The target was the TrpR-like protein YerC/YecD from Candidatus Faeciplasma.

Target sequence: MNNYSYLSDDNAKVLFRAILTLENEQECEDFFSDLCTAREIQEMAQRLEVARLLAKGLVYADISKETGASTTTISRVNRSINYGAGGYSAVIEKLNKDEGDQTV

Starting minibinder: GEEELKKILEGFSLEEIKKILRKKFKKIAKELAKKIKSEKLKKKFVEIILKKFADNFEDFVEFGYPKKIIIDFAFNDMSNILAAELQFLLEEEQ

Co-folded model of the target and the binder:
Amino acid sequence: MNNYSYLSDDNAKVLFRAILTLENEQECEDFFSDLCTAREIQEMAQRLEVARLLAKGLVYADISKETGASTTTISRVNRSINYGAGGYSAVIEKLNKDEGDQTV
Amino acid sequence: GEEELKKILEGFSLEEIKKILRKKFKKIAKELAKKIKSEKLKKKFVEIILKKFADNFEDFVEFGYPKKIIIDFAFNDMSNILAAELQFLLEEEQ
């Protein structure tokens, strides 16, 4: 379906391994704030929230109002959920389990 | 119905599929635009829908998705886009 050859690049693999070393929110904040611009972080966070709301079944109009994302952005995220590698769904499932396991 | 149309579309070139779907979504957009009071906003709605369709279709083609996937997603995605963009313009009229 999709060509993922860019993910097999040696530099991309090092990036993935670097991310896997992060152990807490502070380390994520430190690394991503060094690696990314504020706009890049905000855009990635927006796309993840769009994906979470799509998984909850919200309609595009409500997602746009809540996140500020355009219907173009929402469409592209929805495309990735439906026809991508399953990365959004896997992460969202784990996030939902963590929230559901948190009691009191 | 829709599933029969999807199967028929698979027999056409991507360029022909784009033209057929653009015509279909233009007709739907014009029908939905009747809910909008402002003639300026009716025109804007149809223009927005056609632009988003064209951009999304070309994005799918450029990425290299199979025809079946392009067709399947176009129907669902454009339905969602139509609903959202209509709601935004109706709210603008308030």
């Amino acid at each position: 379906m999709n060509n993922y050859s860019y993910l097999s690049d040696d530099n991309a693999k090092v990036l993935f391994r670097a991310i896997l070393t992060l152990e807490n929110e502070q380390e994520c904040e430190d690394f991503f704030s060094d690696l990314c611009t504020a706009r890049e972080i905000q855009e990635m966070a927006q796309r993840l929230e769009v994906a979470r709301l799509l998984a909850k079944g919200l309609v595009y109009a409500d997602i746009s109002k809540e996140t500020g994302a355009s219907t173009t952005t929402i469409s592209r995220v929805n495309r990735s959920i439906n026809y991508g590698a399953g990365g959004y769904s896997a992460v969202i499932e784990k996030l939902n389990k963590d929230e559901g396991d948190q009691t009191v | 119905g829709e599933e029969e149309l999807k199967k028929i579309l698979e027999g056409f070139s991507l360029e022909e599929i784009k033209k057929i779907l653009r015509k279909k979504f233009k007709k739907i957009a014009k029908e939905l635009a009747k809910k909008i009071k402002s003639e300026k906003l009716k025109k804007k709605f149809v223009e927005i829908i056609l632009k988003k369709f064209a951009d999304n279709f070309e994005d799918f083609v450029e990425f290299g998705y199979p025809k079946k996937i392009i067709i399947d997603f176009a129907f669902n995605d454009m339905s969602n886009i139509l609903a959202a963009e209509l709601q935004f313009l109706l709210e603008e009229e308030q």

All structures and binding effects here are model predictions, and experiments might show something different.

## Step 1: D77T/A84D

In this binder, D77T/A84D sharply reduced predicted binding. Both positions lay on binder helix 4, where D77 had hydrogen-bonded to target Y60 and S75, and A84 had rested against target Y60 and A61. The variant could not be placed reliably. Threonine may have fallen short of the hydrogen-bond partners, or aspartate may have brought charge into a snug nonpolar spot.

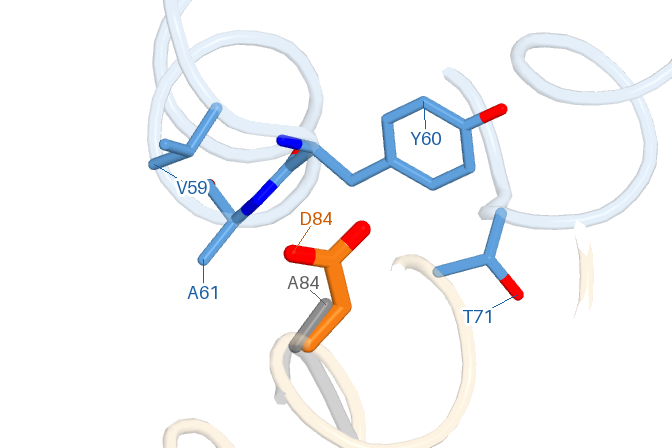
A84D overlaid on the parent's pose near target Y60, A61 and T71, with the old side chain gray, the new one orange and target residues blue. Only one of the repeated predictions is pictured each time, with dashes for its possible hydrogen bonds; the description keeps to bonds found in a majority of the models.

## Step 2: N76E/A84L

Owing to N76E/A84L, the modelled complex weakened greatly, and its arrangement became uncertain. Binder N76 had made no lasting contact with the target, so suspicion fell on A84L. Leucine is nonpolar but much larger than alanine, and there may have been no room for it beside target Y60 and A61.

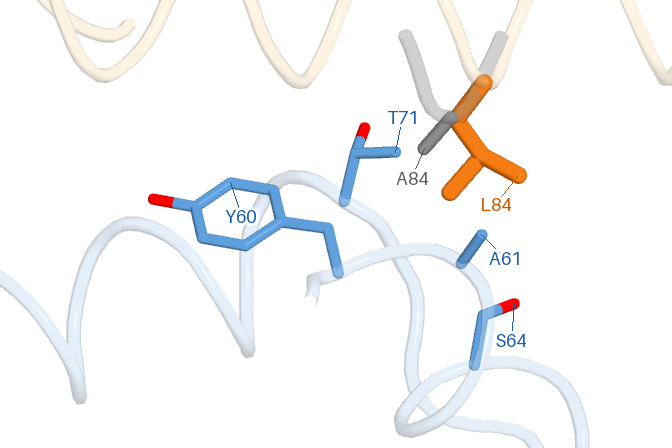
A84L with target Y60, A61, S64 and T71.

## Step 3: F73W/A84D

The F73W/A84D variant was expected to bind far more weakly than the parent sequence. F73, on binder helix 4, had lain against target N78, R79 and Y83, where tryptophan's larger ring might not fit. With no dependable structure and A84D present again, neither edit could be blamed alone.

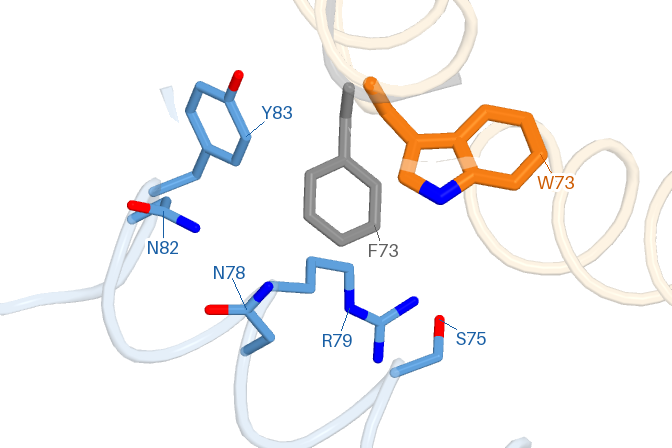
F73W overlaid on the parent's pose near target N78, R79 and Y83.

## Step 4: N56K/F73W

For N56K/F73W, the predicted binding verdict was strongly unfavorable, again without a trustworthy placement. N56, on binder helix 3, had hydrogen-bonded to target S75. Lysine would bring a positive charge near target R76 and R79, so repulsion was as plausible a cause as crowding by the tryptophan.

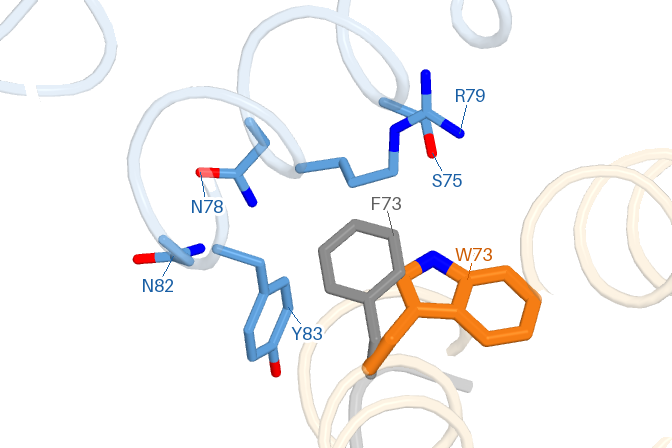
F73W with target S75, N78, R79 and Y83.

## Step 5: D59E/E91D

The next change was D59E/E91D, and the computed outcome for binding was essentially no change. On binder helix 3, E59 kept aspartate's salt bridges to target R76 and R79 and also leaned against R79. On helix 4, the shorter D91 still paired with target K65. Both sites seemed to tolerate either length of acid. The parent sequence was kept.

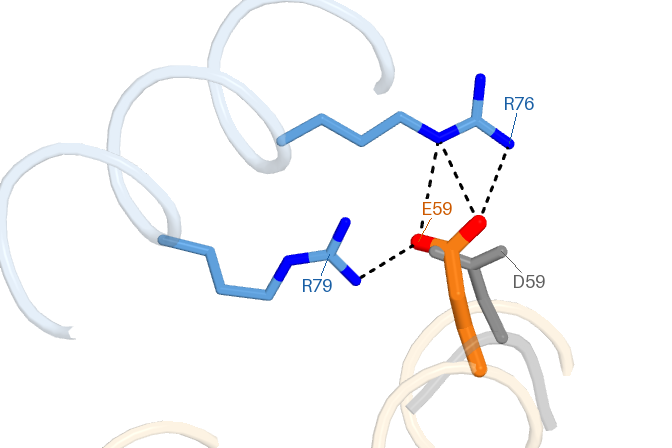
D59E with target R76 and R79.

## Step 6: K52R/Y65W

In this binder, K52R/Y65W reduced predicted binding. R52, on helix 3, preserved lysine's hydrogen bonds to target T71 and T72. The binder's loop residue Y65 had touched target M1, R79 and Y83, whereas W65 touched N2 and Y83. Losing the contact with R79 may have been the cost, though the arginine edit could also have contributed.

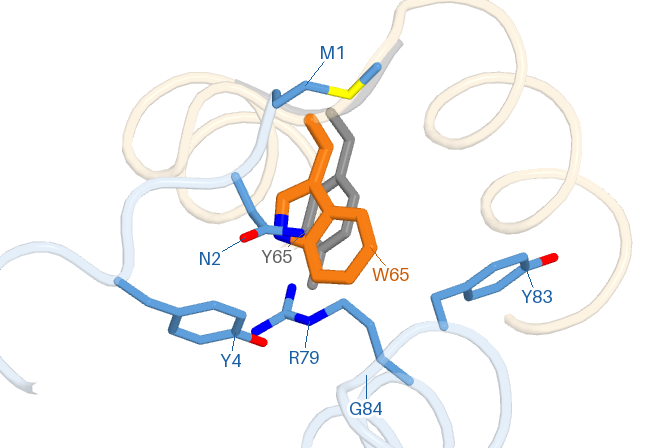
Y65W with target M1, N2, R79 and Y83.

## Step 7: K52A/E85D

With K52A/E85D, the modelled complex weakened greatly. Alanine could not replace binder K52's hydrogen bonds to target T71 and T72. On helix 4, E85 had also hydrogen-bonded to target T71, which the shorter D85 only grazed. Binder F88 gained contact with target K65, but this apparently could not offset releasing the threonines.

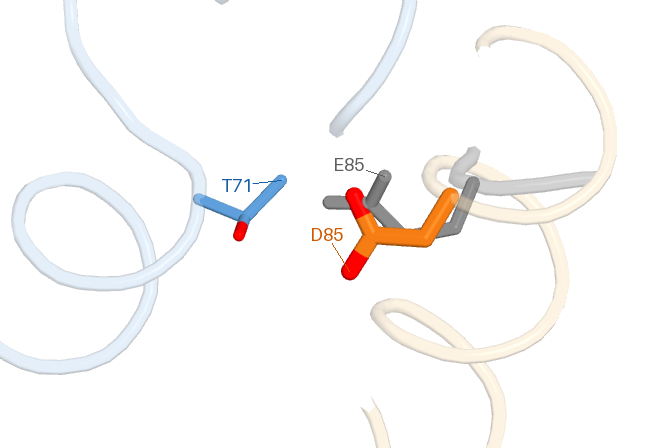
E85D with target T71.

## Step 8: I69V/Q87E

The I69V/Q87E variant was expected to bind about as tightly as the parent sequence and was set aside. On binder helix 4, the smaller V69 still reached target Y83. Q87 had only brushed target A61 and K65, while E87 formed a salt bridge with K65 but came close to the negative target D62. Attraction and repulsion may have cancelled.

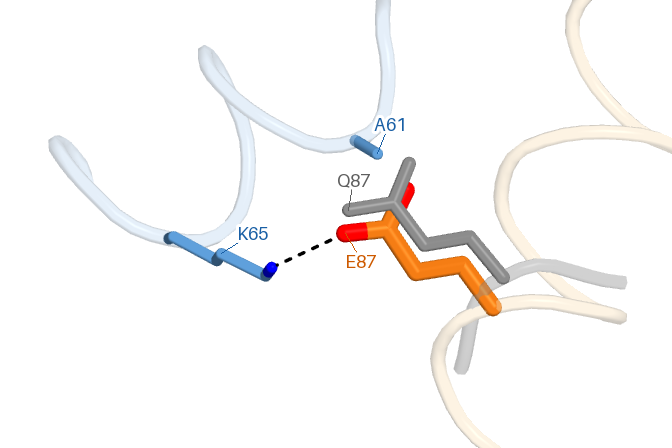
Q87E with target A61 and K65.

## Step 9: D59E/F60S

For D59E/F60S, the predicted binding verdict was favorable. Binder E59 held the salt bridges to target R76 and R79 and also lay along both side chains. Next to it, binder F60 had rested on R79, and S60 hydrogen-bonded to it instead. D59E had made little difference in step 5, so the gain may have come from the serine, or from the pair jointly giving R79 more polar surroundings. This variant became the parent sequence.

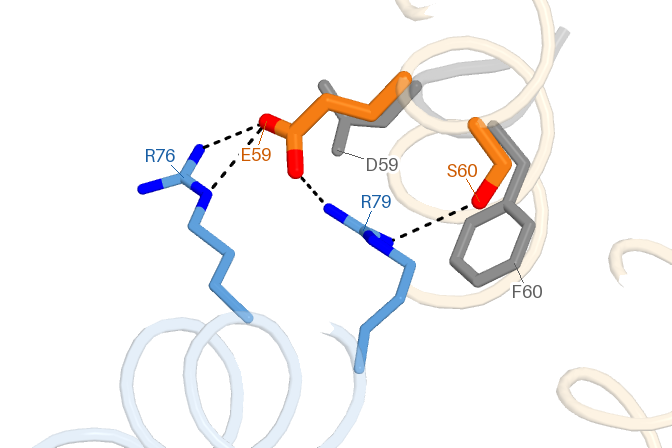
D59E/F60S with target R76 and R79.

## Step 10: I69V/F73H

The binder next received I69V/F73H, with no appreciable change in computed binding. V69 again stayed against target Y83. H73 gave up phenylalanine's contact with target N78, kept R79 and Y83, and added a hydrogen bond to S75, while binder D72 settled against Y83. A compact polar ring appeared to be an even trade here, and the edits were not retained.

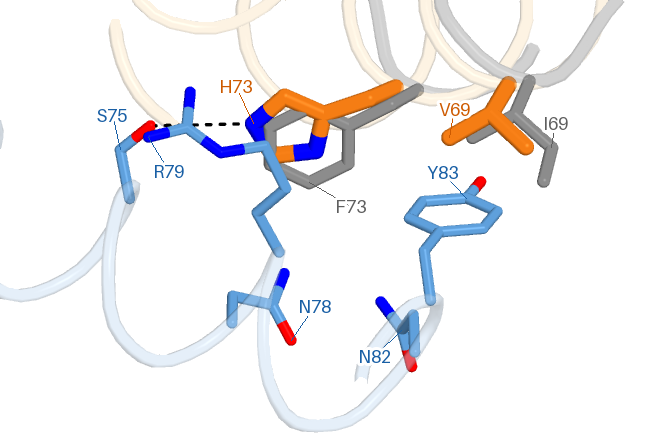
I69V/F73H with target S75, N78, R79 and Y83.

## Step 11: E59W/D77L

In this binder, E59W/D77L severely reduced predicted binding and left no convincing bound structure. Both edits replaced an acid with a hydrophobic side chain. Tryptophan could not form binder E59's salt bridges to target R76 and R79, nor leucine D77's hydrogen bonds to target Y60 and S75. Either loss might have been enough.

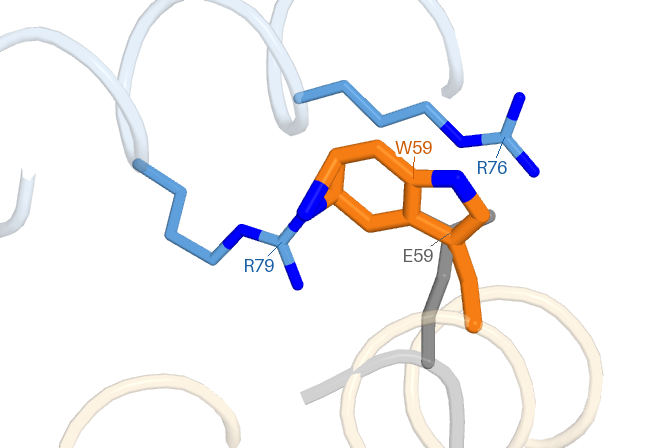
E59W with target R76 and R79.

## Step 12: N56L/F73H

Owing to N56L/F73H, the modelled complex strengthened. Binder N56 had hydrogen-bonded to target S75. L56 instead nestled against T72 and S75, with a backbone hydrogen bond to R79. H73 again hydrogen-bonded to S75 while lying against R79 and Y83. Binder D72, D77 and I81 gained packing with target Y83, Y60 and T71, respectively, although E59 lost its packing with R76.

Since F73H had brought no gain in step 10, the edits may have cooperated, with histidine satisfying the serine's hydroxyl while leucine covered the surface beside it. Both were carried into the new parent sequence.

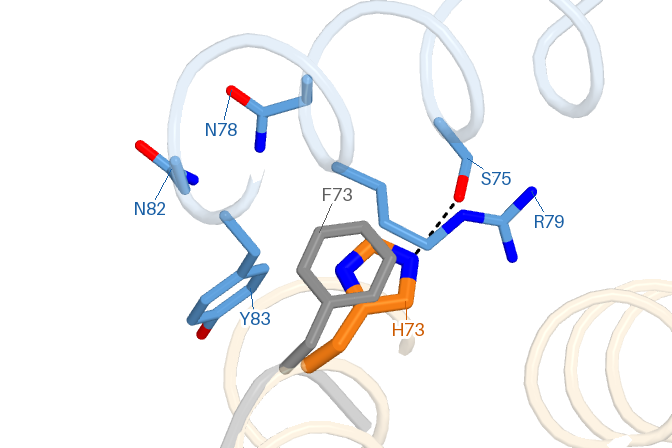
F73H with target S75, N78, R79 and Y83.

## Step 13: S60M/F88M

The S60M/F88M variant was expected to bind more weakly than the parent sequence. Binder M60 traded serine's hydrogen bond to target R79 for packing. On helix 4, F88 had covered target A61, S64 and K65, but M88 only skimmed S64 and T71, perhaps because a flexible chain filled the site less well than a flat ring. Binder L56 also lost its hold on target T72 and R79, and D72 its packing with Y83.

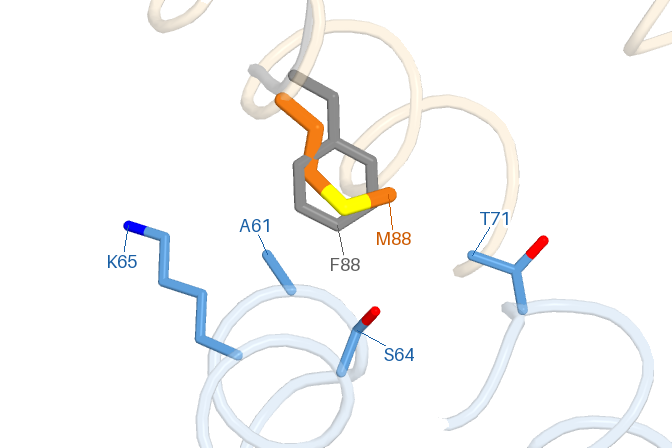
F88M with target A61, S64, K65 and T71.

## Step 14: E47K/F63E

For E47K/F63E, the predicted binding verdict was neutral, so the parent sequence stood. Position 47 on binder helix 3 had no persistent target contact with either charge. Binder F63 had lain against target N2, N3 and Y4, with a hydrogen bond between its backbone and that of N3, whereas E63 scarcely reached N3. The target's N-terminal loop therefore seemed to contribute little. Elsewhere, binder E59 regained packing with target R76, and L56 lost its backbone bond to R79.

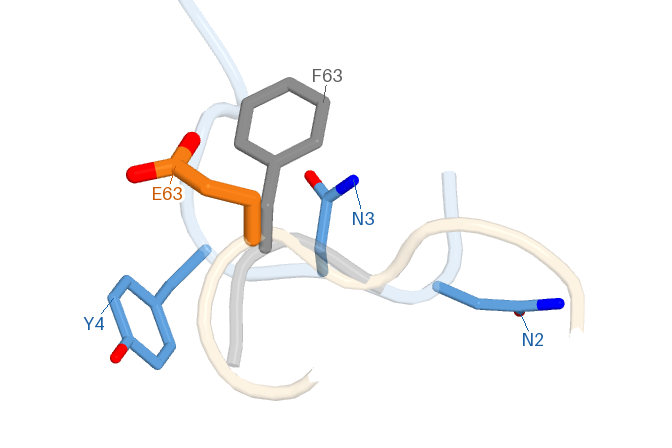
F63E with target N2, N3 and Y4.

## Step 15: E59D/F88H

The next change was E59D/F88H, and the computed outcome for binding was a decline. Binder D59 maintained the salt bridges to target R76 and R79, but H88 held none of phenylalanine's contacts with A61, S64 and K65. Binder L56 also lost its backbone bond to target R79, and D77 its packing with Y60. The smaller, more polar ring at 88 was the likelier cause, as the two acids at 59 had seemed interchangeable in step 5.

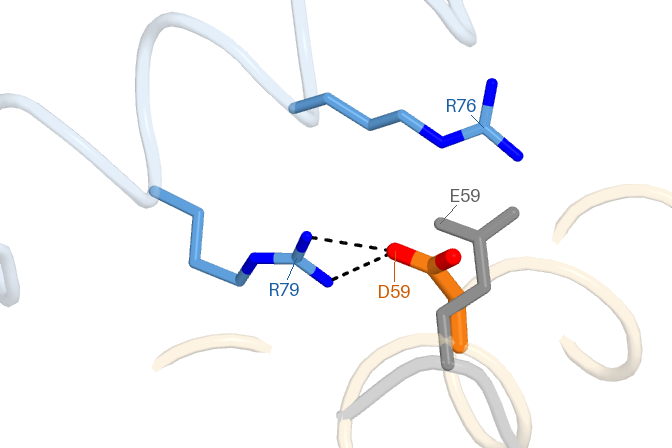
E59D with target R76 and R79.

## Step 16: S60M/F63E

In this binder, S60M/F63E left predicted binding about the same and was not adopted. M60 again packed against target R79, with the same losses at binder L56 and D72 as in step 13. E63 left the target's N-terminal loop and formed a salt bridge with R79. Either that bridge compensated for the missing serine, or S60M cost little and F88M accounted for the earlier decline.

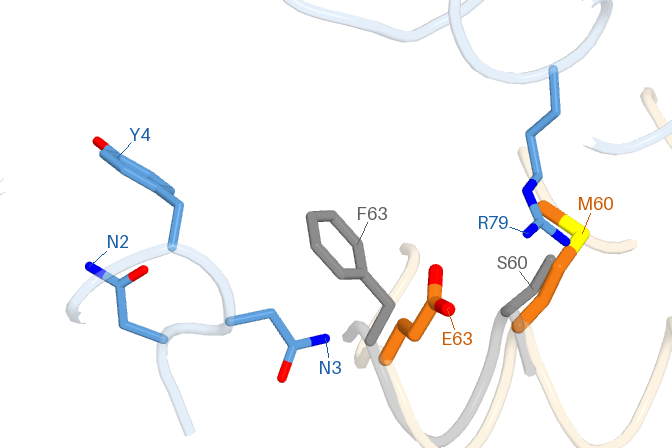
S60M/F63E with target N2, N3, Y4 and R79.

## Step 17: E59Q/D77G

With E59Q/D77G, the modelled complex weakened greatly. Uncharged binder Q59 hardly met target R76 and R79, while G77 had no side chain to hydrogen-bond to target Y60 and S75. Binder L56 lost its contacts with target T72, S75 and R79 as well, suggesting that the center of the interface had loosened. Glycine may also have destabilized helix 4.

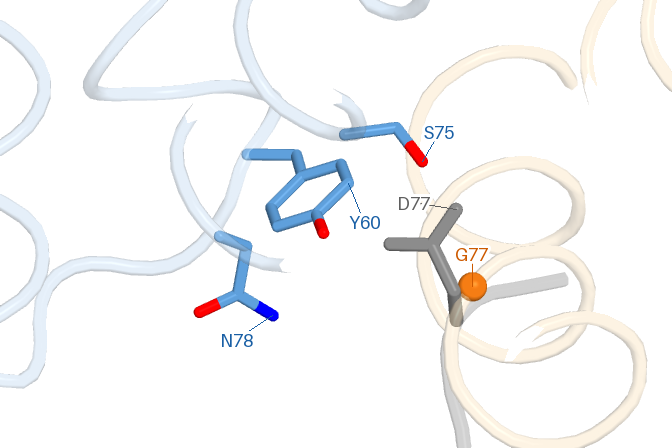
D77G with target Y60, S75 and N78.

## Step 18: Y65R/N80M

The Y65R/N80M variant was expected to bind far more weakly than the parent sequence. On binder helix 4, M80 touched target Y60 as asparagine had. Binder R65 replaced tyrosine's packing on target R79 and Y83 with a hydrogen bond to the Y83 backbone. Target R79 switched its salt bridge from binder E59 to D77 and came against L56, while binder D72 let go of target Y83. Replacing a ring with a positive charge near R79 may have upset this whole network.

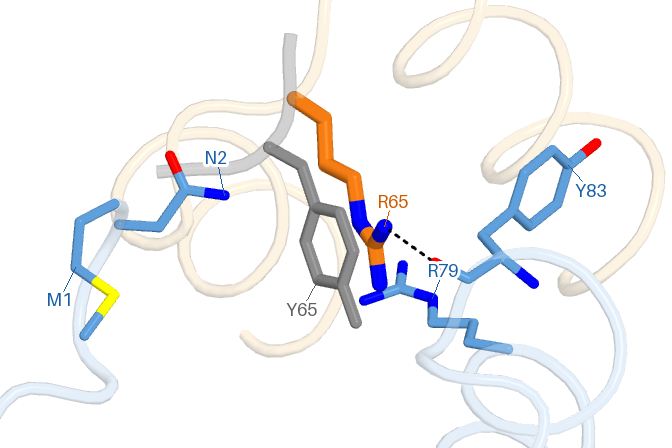
Y65R with target M1, N2, R79 and Y83.

## Step 19: L56S/E59Q

For L56S/E59Q, the predicted binding verdict was unfavorable. Binder S56 kept the backbone bond to target R79 but lost leucine's packing against T72 and S75. Q59 offered a hydrogen bond to R79 in place of the salt bridges to R76 and R79. Binder D77 and F88 also lost packing with target Y60 and K65, respectively. The drop was milder than in step 17, hinting that D77G had added to the damage there.

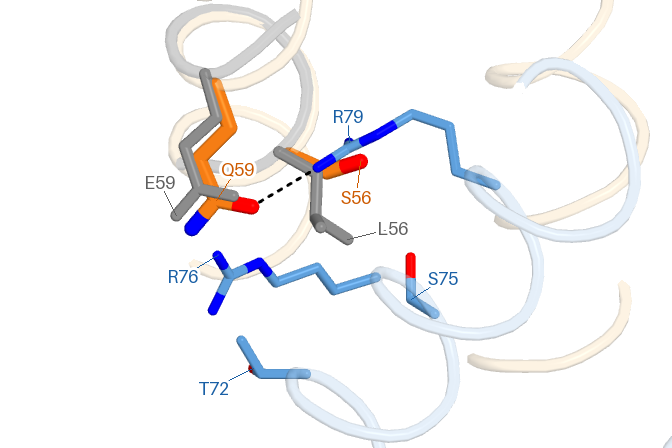
L56S/E59Q with target T72, S75, R76 and R79.

## What the predictions favored

The best design came from step 12. It carried N56L/D59E/F60S/F73H and was predicted, with a confidently modelled interface, to bind better than the starting binder.

Final sequence: GEEELKKILEGFSLEEIKKILRKKFKKIAKELAKKIKSEKLKKKFVEIILKKFADLFEESVEFGYPKKIIIDHAFNDMSNILAAELQFLLEEEQ

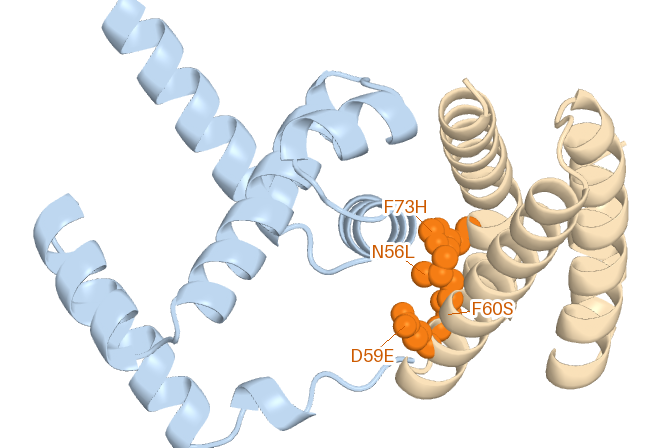
The final complex, with the target pale blue, the binder pale orange and the side chains that differ from the start as orange spheres.

Because edits came in pairs, the preference at any one position remained an inference. Around target R76 and R79, the predictions favored an acid at binder position 59, with serine at 60 as a useful companion. Target S75 was best served by leucine at binder 56, histidine at 73 and aspartate at 77, which also hydrogen-bonded to target Y60. Target T71 and T72 called for long polar side chains, supplied by binder K52 and E85. The patch around target Y60, A61, S64 and K65 suited a small alanine at binder 84 and phenylalanine at 88, while tyrosine at binder 65 covered target R79 and Y83. Binder positions 47, 63, 69, 87 and 91 tolerated the edits tried.

The predictions argued against removing the acids at binder 59 or 77, shortening 52 and 85 together, enlarging 84, putting tryptophan at 73, replacing the rings at 65 or 88, and bringing positive charge close to the target's arginines.